Target, a DUF4309 domain-containing protein from Thermoactinomycetaceae: MKKLFTYSIILSTALTIAGCSSDKTPSVQANQPSQTSEQKEAASEPSTEVPTFDDNSLLTIKKLTESGKGFNSGEFGIGSSIEDIQKKWGKPSASPNSSSKDSTYTYNNKATEFKVTGGQITTISYYASDLIQFTSKDIISKLGEPTNKQESETKTMLTYQMGGYKVVFICQNNGSDEYKLQAIDVMK

Starting design, a 63-residue minibinder: DSDDDEYVEYNLNIFLVDKKGRSTRVSVDVEAKEGETVEVEAEGKRFRFVAKDSPFTFLRYKQ

Here is the predicted structure of the unmutated complex.
């Protein structure tokens, strides 16, 4: 029963959908910041803490990877305690989604997601929407040849080994011959 | 059938992008055979995914 098993996994994420699945919630959140700047400032949350990603950011993330940090992970890096992150940043944007020993903690206001094993960060993912300005060719042009390149019909993953850590640029085509950057993952 | 033992775990990353460019990420792990169409629901929306070539899949939806 191939599809039934797949839907069992989807049911496991139904709590996420129920908690965050309201179309009203995304639309209301989207309209709040743009329509009522006074209200947004008065009720201010750190929901706008996503920096611009430009050409220099590619060099910056390579440097940050040497310390096991993501582009917008602040003081936290690979091996940091998720408990400490929650104390400083507050609640994640959704309840942790866990299907095994691993849990993910997503901070949409920072466009950052942490994968956690045994209470410690093992992967830091950055997924700001302005990443799609860059292609895999742009990344290679700026950073040089990757340590490893994994290609498929729809995806190109560029890995740069930076000391004891690596950064992976995950690029995907969307029906074109360009592989656009979707996410940047830092891990050991 | 030789395909029965070839389920692959796919990590679906659904990015919901609002008018201001802010992304909400929903990650779902699903098992599927290559070529299989899978439906998932996230944030009250349905997404169709054709399992192929790579276990990582990005679905981008603009409000």
């Amino acid at each position: 029963m191939k599809k039934l098993f797949t839907y069992s996994i989807i049911l496991s994420t139904a709590l996420t959908i129920a908690g965050c699945s309201s179309d009203k919630t995304p639309s209301v959140q989207a309209n709040q910041p743009s329509q009522t700047s006074e209200q947004k400032e008065a009720a201010s949350e750190p929901s706008t803490e996503v920096p611009t990603f430009d050409d220099n950011s590619l060099l910056t993330i390579k440097k940050l990877t040497e310390s096991g940090k993501g582009f917008n992970s602040g003081e936290f890096g690979i091996g940091s305690s998720i408990e400490d992150i929650q104390k400083k940043w507050g609640k994640p944007s959704a309840s942790p989604n866990s299907s095994s020993k691993d849990s993910t903690y997503t901070y949409n206001n920072k466009a950052t997601e942490f994968k956690v094993t045994g209470g410690q960060i093992t992967t830091i993912s950055y997924y700001a929407s302005d990443l799609i300005q860059f292609t895999s060719k742009d990344i290679i042009s700026k950073l040089g040849e990757p340590t490893n390149k994994q290609e498929s019909e729809t995806k190109t993953m560029l890995t740069y080994q930076m000391g004891g850590y690596k950064v992976v640029f995950i690029c995907q085509n969307n029906g074109s011959d360009e592989y656009k950057l979707q996410a940047i993952d830092v891990m050991k | 059938d030789s395909d029965d033992d070839e389920y692959v775990e796919y990590n679906l990353n659904i990015f919901l992008v609002d008018k201001k460019g802010r992304s909400t990420r929903v990650s779902v792990d699903v098992e599927a055979k290559e070529g299989e169409t899978v439906e998932v629901e996230a944030e009250g929306k349905r997404f169709r995914f054709v399992a192929k070539d790579s276990p990582f899949t990005f679905l981008r939806y603009k409000q």

The site is mostly strands and loops, with a short helical stretch. On one side, the binder's first two strands lie against target N108, E113, S125, Y127 and S129. On the other, its fifth strand and the preceding loop meet target residues 152 to 155, along with I132, I170, Q172, Q182 and A183. In the starting model, binder E31, V38 and E41 also touch the target's N-terminal segment.

All structures and outcomes here are computational predictions, not experimental measurements. Each step is compared with the parent, the best design up to that point.

The first step, K45->R + R60->M, is strongly disfavored by the calculation. Binder K45, on the fourth strand, has no lasting contact with the target, whereas R60, on the fifth, rests against target I132 and hydrogen-bonds to Q182. The variant cannot be placed reliably on the target. Methionine keeps a long nonpolar chain but cannot donate that hydrogen bond, a plausible cost, although the two changes are not tested separately.

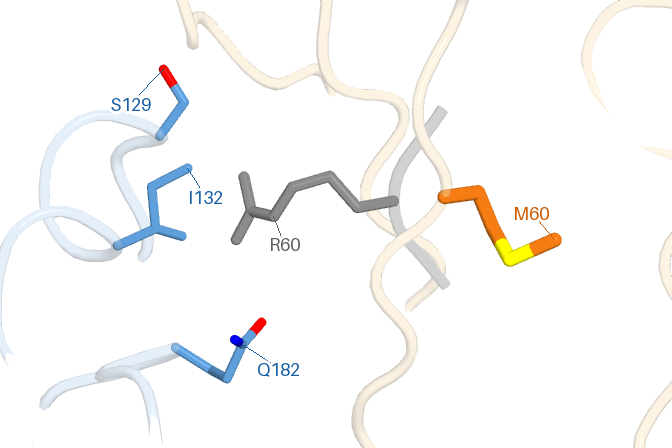
R60->M near target S129, I132 and Q182, with the old side chain in gray, the new one in orange and target residues in blue. Here and below, any dashes link polar atoms that lie close in one sampled model; the description keeps to bonds found in a majority of the models.

E43->Y is predicted to bind much worse. The glutamate sits in a binder loop and makes no persistent target contact, and with tyrosine there the binding mode becomes uncertain. No lost interaction accounts for the drop.

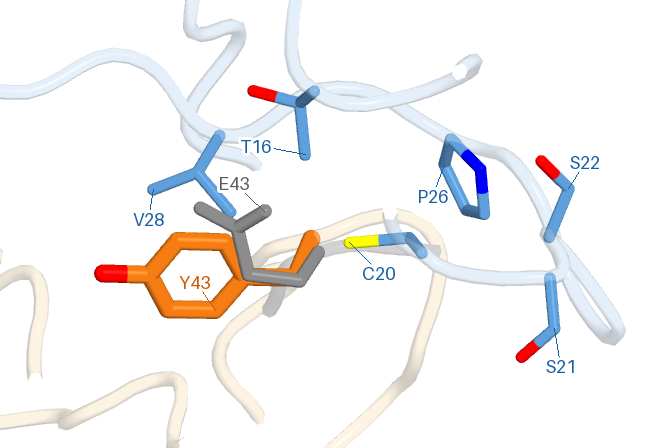
E43->Y with target T16, C20, S21, S22, P26 and V28.

E43->S, at the same position, gives a poorer predicted binder, though the loss is smaller. Again no dependable placement emerges. Since a small polar residue also does worse than glutamate, the bulk of tyrosine is unlikely to be the whole explanation.

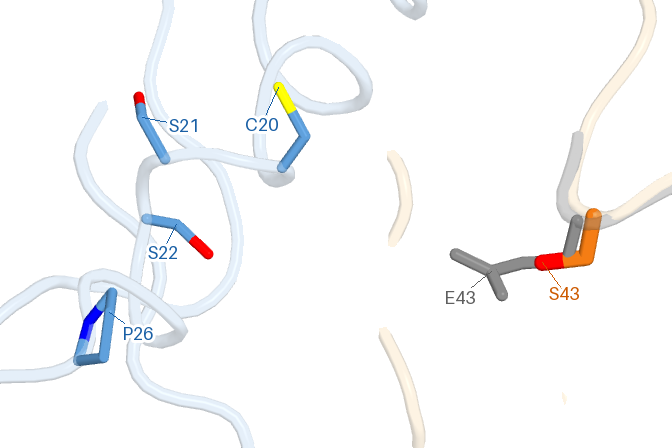
E43->S with target C20, S21, S22 and P26.

E39->R is predicted to destabilize the complex. On the binder's third strand, E39 only grazes target Y7 and I10, and the arginine variant has no well-defined position. Reversing the charge may matter, but such faint contacts say little about why.

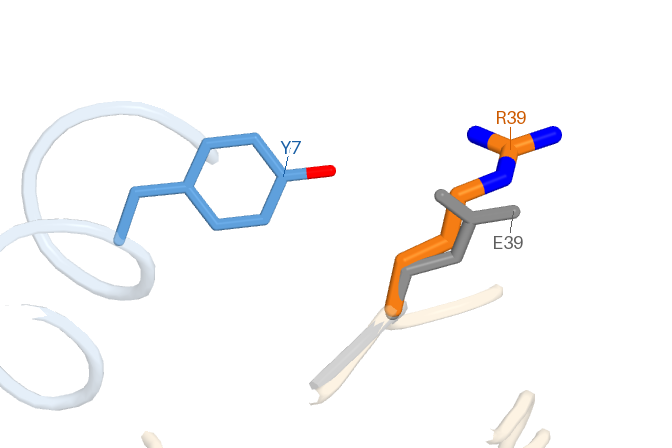
E39->R near target Y7, with the variant laid onto the parent's pose.

N11->D is favored by the calculation and becomes the parent. Neither residue at this first-strand position holds a contact with the target, though the binder shifts. The change adds a negative charge with almost no difference in shape, so a longer-range electrostatic effect is possible, but the contacts do not establish a cause.

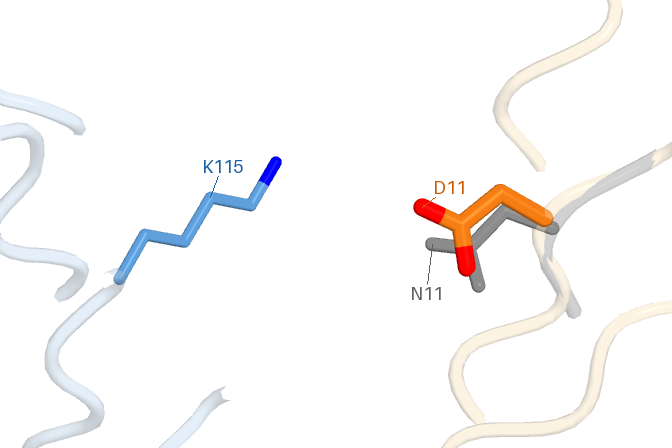
N11->D near target K115, with the old binder laid onto the new pose.

With R22->N + S23->Q, predicted binding is far worse. Both residues are on the binder's second strand, where R22 has no regular partner and S23 lies against target Y127. The variant's placement is unreliable. Glutamine may be too long for the space beside the ring, but the loss of the arginine could also be responsible.

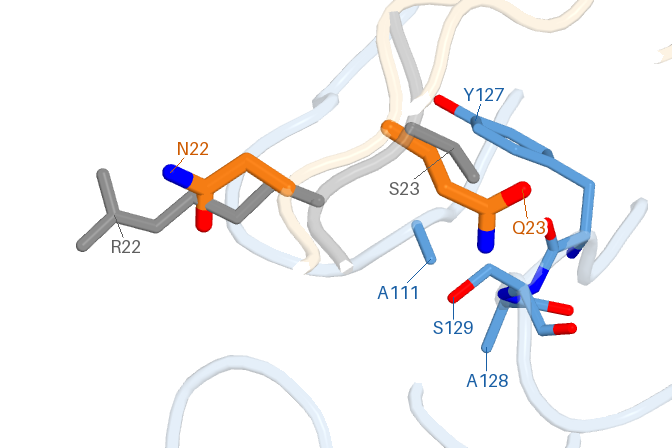
R22->N + S23->Q near target A111, Y127, A128 and S129, with the variant laid onto the parent's pose.

S27->H is predicted to stabilize the complex and is carried forward with D11. Serine, farther along the second strand, hardly reaches target E113. Histidine both packs against that glutamate and hydrogen-bonds to it, with a shift in the binder's position. The imidazole probably supplies the reach that serine lacks, giving a second partner to an acid already paired with binder R25.

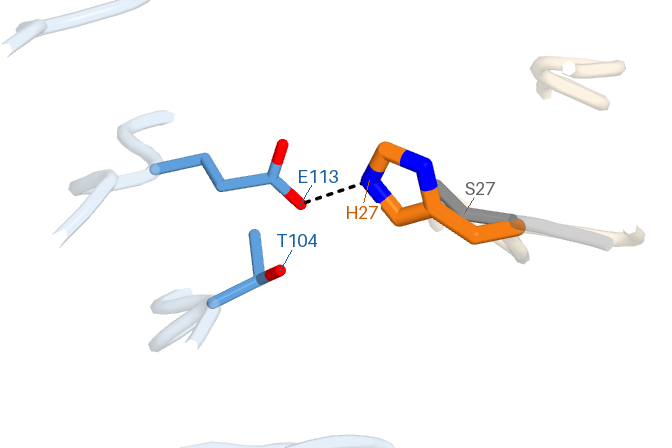
S27->H near target T104 and E113, with the old binder laid onto the new pose.

N13->S leaves predicted binding about the same, so the parent stays. Neither side chain at this first-strand position engages the target consistently. The variant adopts a different pose, with no evident benefit.

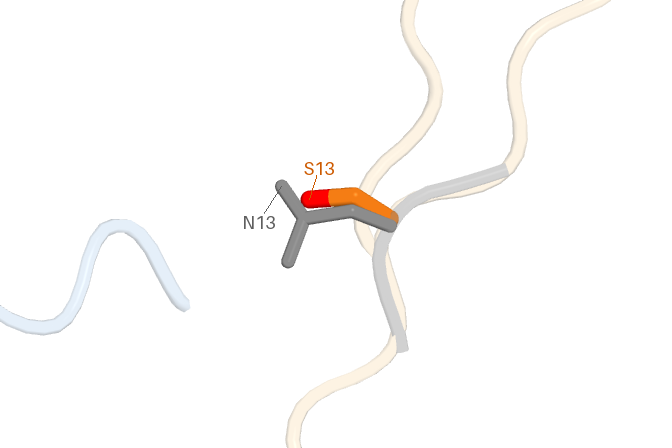
N13->S, with the old binder laid onto the new pose and no target residue close enough to draw.

R25->Y makes a far poorer predicted binder. From the second strand, R25 forms a salt bridge with target E113, hydrogen-bonds to S125 and packs against E113 and Y127, while its backbone bonds to N108. With tyrosine, the model finds no convincing arrangement. A rigid, neutral ring cannot replace the salt bridge and probably fits poorly where the flexible arginine lies.

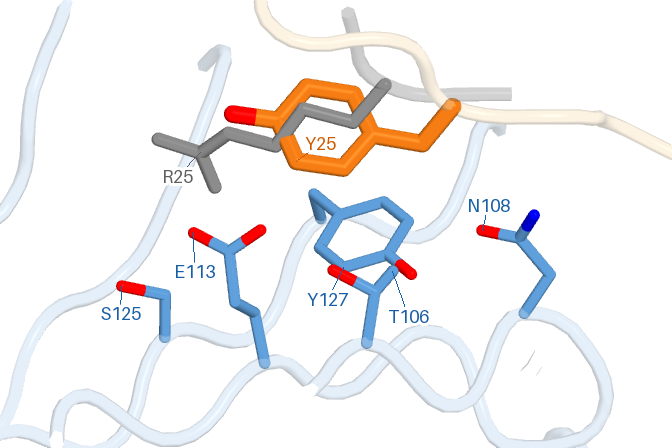
R25->Y with target T106, N108, E113, S125 and Y127.

V38->F is heavily disfavored by the calculation. This third-strand valine touches target T6 in the starting model but has no stable contact in the current parent, and the phenylalanine variant cannot be positioned with confidence. The larger side chain might disturb the binder's own packing; the interface offers no explanation.

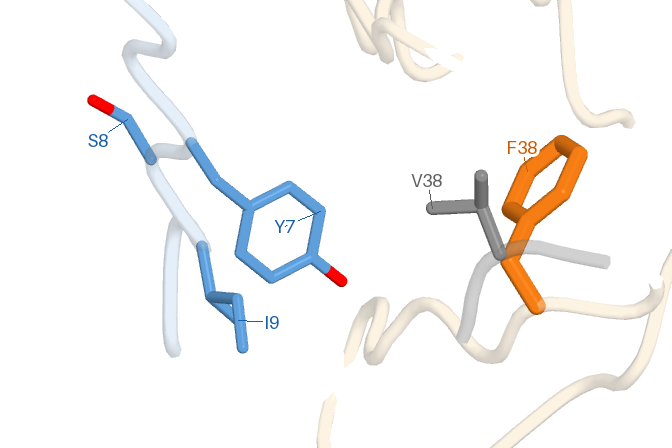
V38->F with target Y7, S8 and I9.

H27->R is predicted to destabilize the complex substantially. Arginine trades the histidine's packing and hydrogen bond for a salt bridge with target E113, but it also comes close to the positively charged target K115, and the binder moves. Repulsion and lost packing probably outweigh the new ion pair. Choosing a partner for an acidic residue means considering its neighbors too.

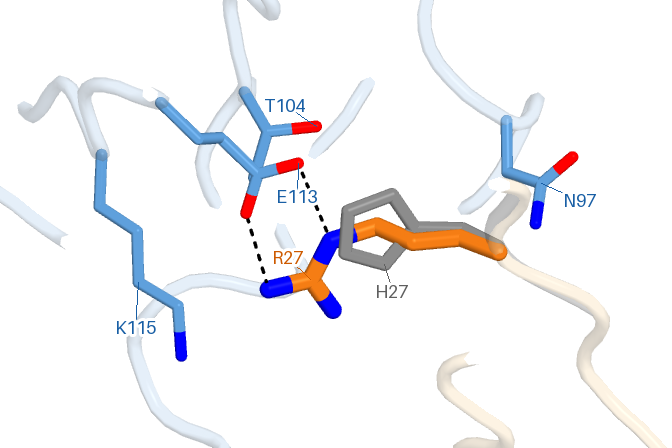
H27->R near target N97, T104, E113 and K115, with the old binder laid onto the new pose.

E43->P is predicted to bind worse. The binder shifts, and proline, like glutamate, forms no lasting target contact from this loop. Aromatic, small polar and conformationally restricted replacements have now all lost ground, which suggests an indirect role for the glutamate, perhaps through charge or loop shape.

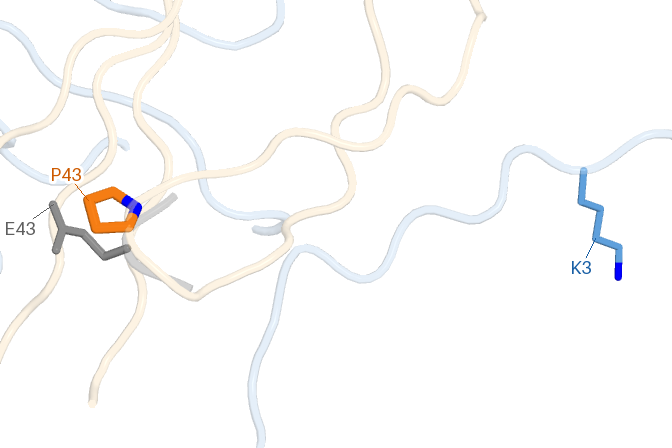
E43->P with target K3.

The conservative change R25->K is disfavored by the calculation, though less severely than tyrosine. Lysine keeps the salt bridge to target E113, the packing on E113 and Y127, and the backbone bond to N108, but loses the hydrogen bond to S125. The pose shifts and binder F56 gains contact with target M157, without making up the difference. Positive charge appears to do only part of the job here, with arginine's broad guanidinium group able to serve E113 and S125 at once.

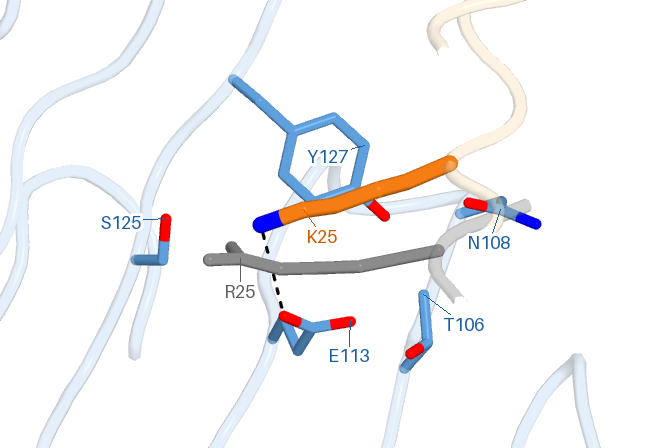
R25->K with target T106, N108, E113, S125 and Y127.

V17->P yields a poorer predicted binder. Valine on the first strand sits against target S129, and proline loses that contact. The binder shifts and its R22 comes to rest on target N109, which does not compensate. Proline also lacks a backbone NH, so it may distort the strand as well.

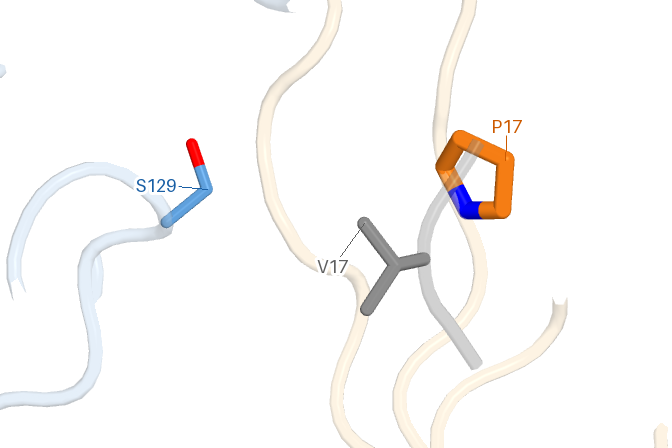
V17->P with target S129.

E31->V makes no appreciable difference to predicted binding and is not kept. In this parent, the second-strand glutamate no longer holds its starting contacts with target F5 and T6. Valine merely brushes target Y7 in a shifted pose, suggesting that this position contributes little.

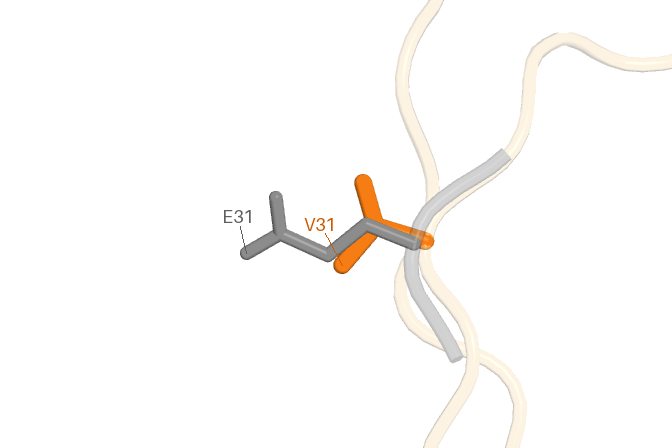
E31->V, with no target residue close enough to draw.

E9->T + T57->Y is a better predicted binder, and both changes enter the parent. Position 9, on the first strand, has no sustained target contact before or after. On the fifth strand, T57 only skims target K155 and Q172, whereas tyrosine packs against T154. The binder shifts, and its F56 gains packing on target M157. Fuller coverage of this patch is a reasonable explanation, but the tyrosine's share cannot be separated from that of removing the charge at position 9.

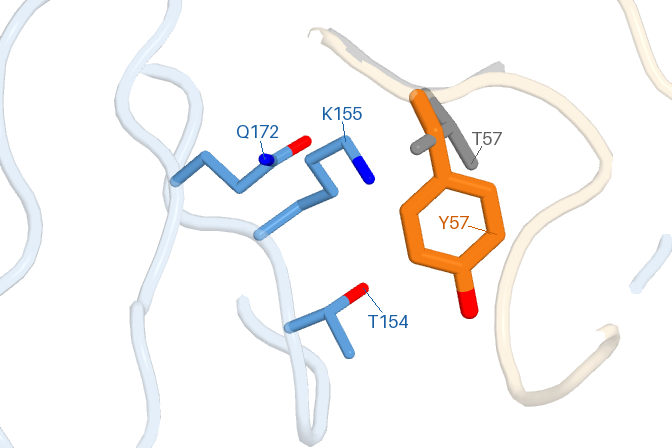
T57->Y near target T154, K155 and Q172, with the old binder laid onto the new pose.

D3->S is essentially neutral in the calculation, and the parent is retained. This residue lies in the binder's N-terminal loop, where neither aspartate nor serine keeps contact with the target, although the pose moves.

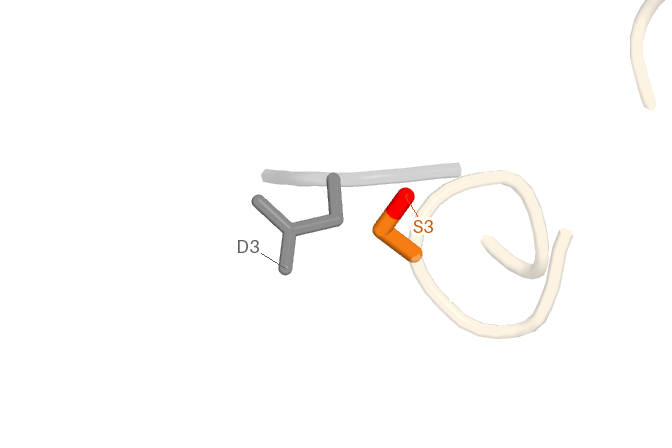
D3->S, with no target residue close enough to draw.

The best design carries E9->T + N11->D + S27->H + T57->Y. It is predicted to bind far better than the start, and its interface is modelled with confidence.

Final design: DSDDDEYVTYDLNIFLVDKKGRSTRVHVDVEAKEGETVEVEAEGKRFRFVAKDSPFYFLRYKQ

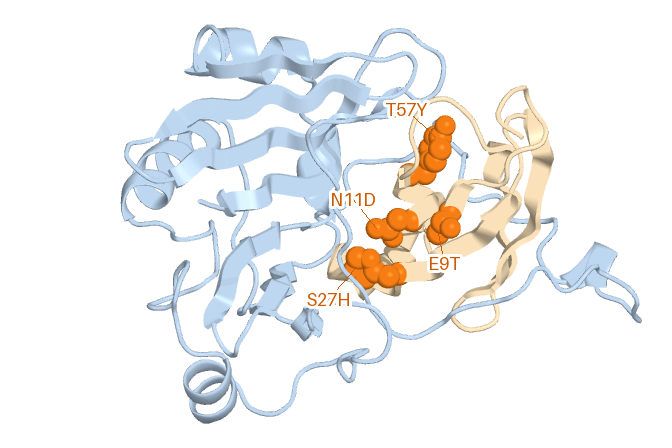
The final complex, with the target in pale blue, the binder in pale orange and the side chains that differ from the start as orange spheres.

Against this target, the predictions favor a binder that covers both sides of the site. Around target E113, S125 and Y127, they favor arginine at binder position 25 and histidine at 27, a hydrogen-bonding ring that reaches E113 without arginine's apparent conflict with target K115. Binder F15 and the small S23 lie against Y127, and V17 against S129, while the backbones of G21 and R25 bond to target S129 and N108.

On the other side, the modelled interface relies on fifth-strand aromatics, though none is tested alone. Binder F56 covers target K155, M157 and I170, Y57 covers T154, and F58 covers K155, I170, Q172 and Q182, with backbone hydrogen bonds to K155 and Q172. Polar residues flank them: binder K52 forms a salt bridge with target E153, D53 hydrogen-bonds to S152 and T154 despite the nearby negative charge of E153, and R60 reaches I132 and Q182.

The calculations argue against lysine or tyrosine at binder position 25, arginine at 27, proline at 17, and the paired changes at 22 and 23 or at 45 and 60. They also favor keeping D11, V38, E39 and E43, even though none holds a steady target contact in the final model. The target's N-terminal segment, absent from the final interface, looks like an unreliable surface to build on.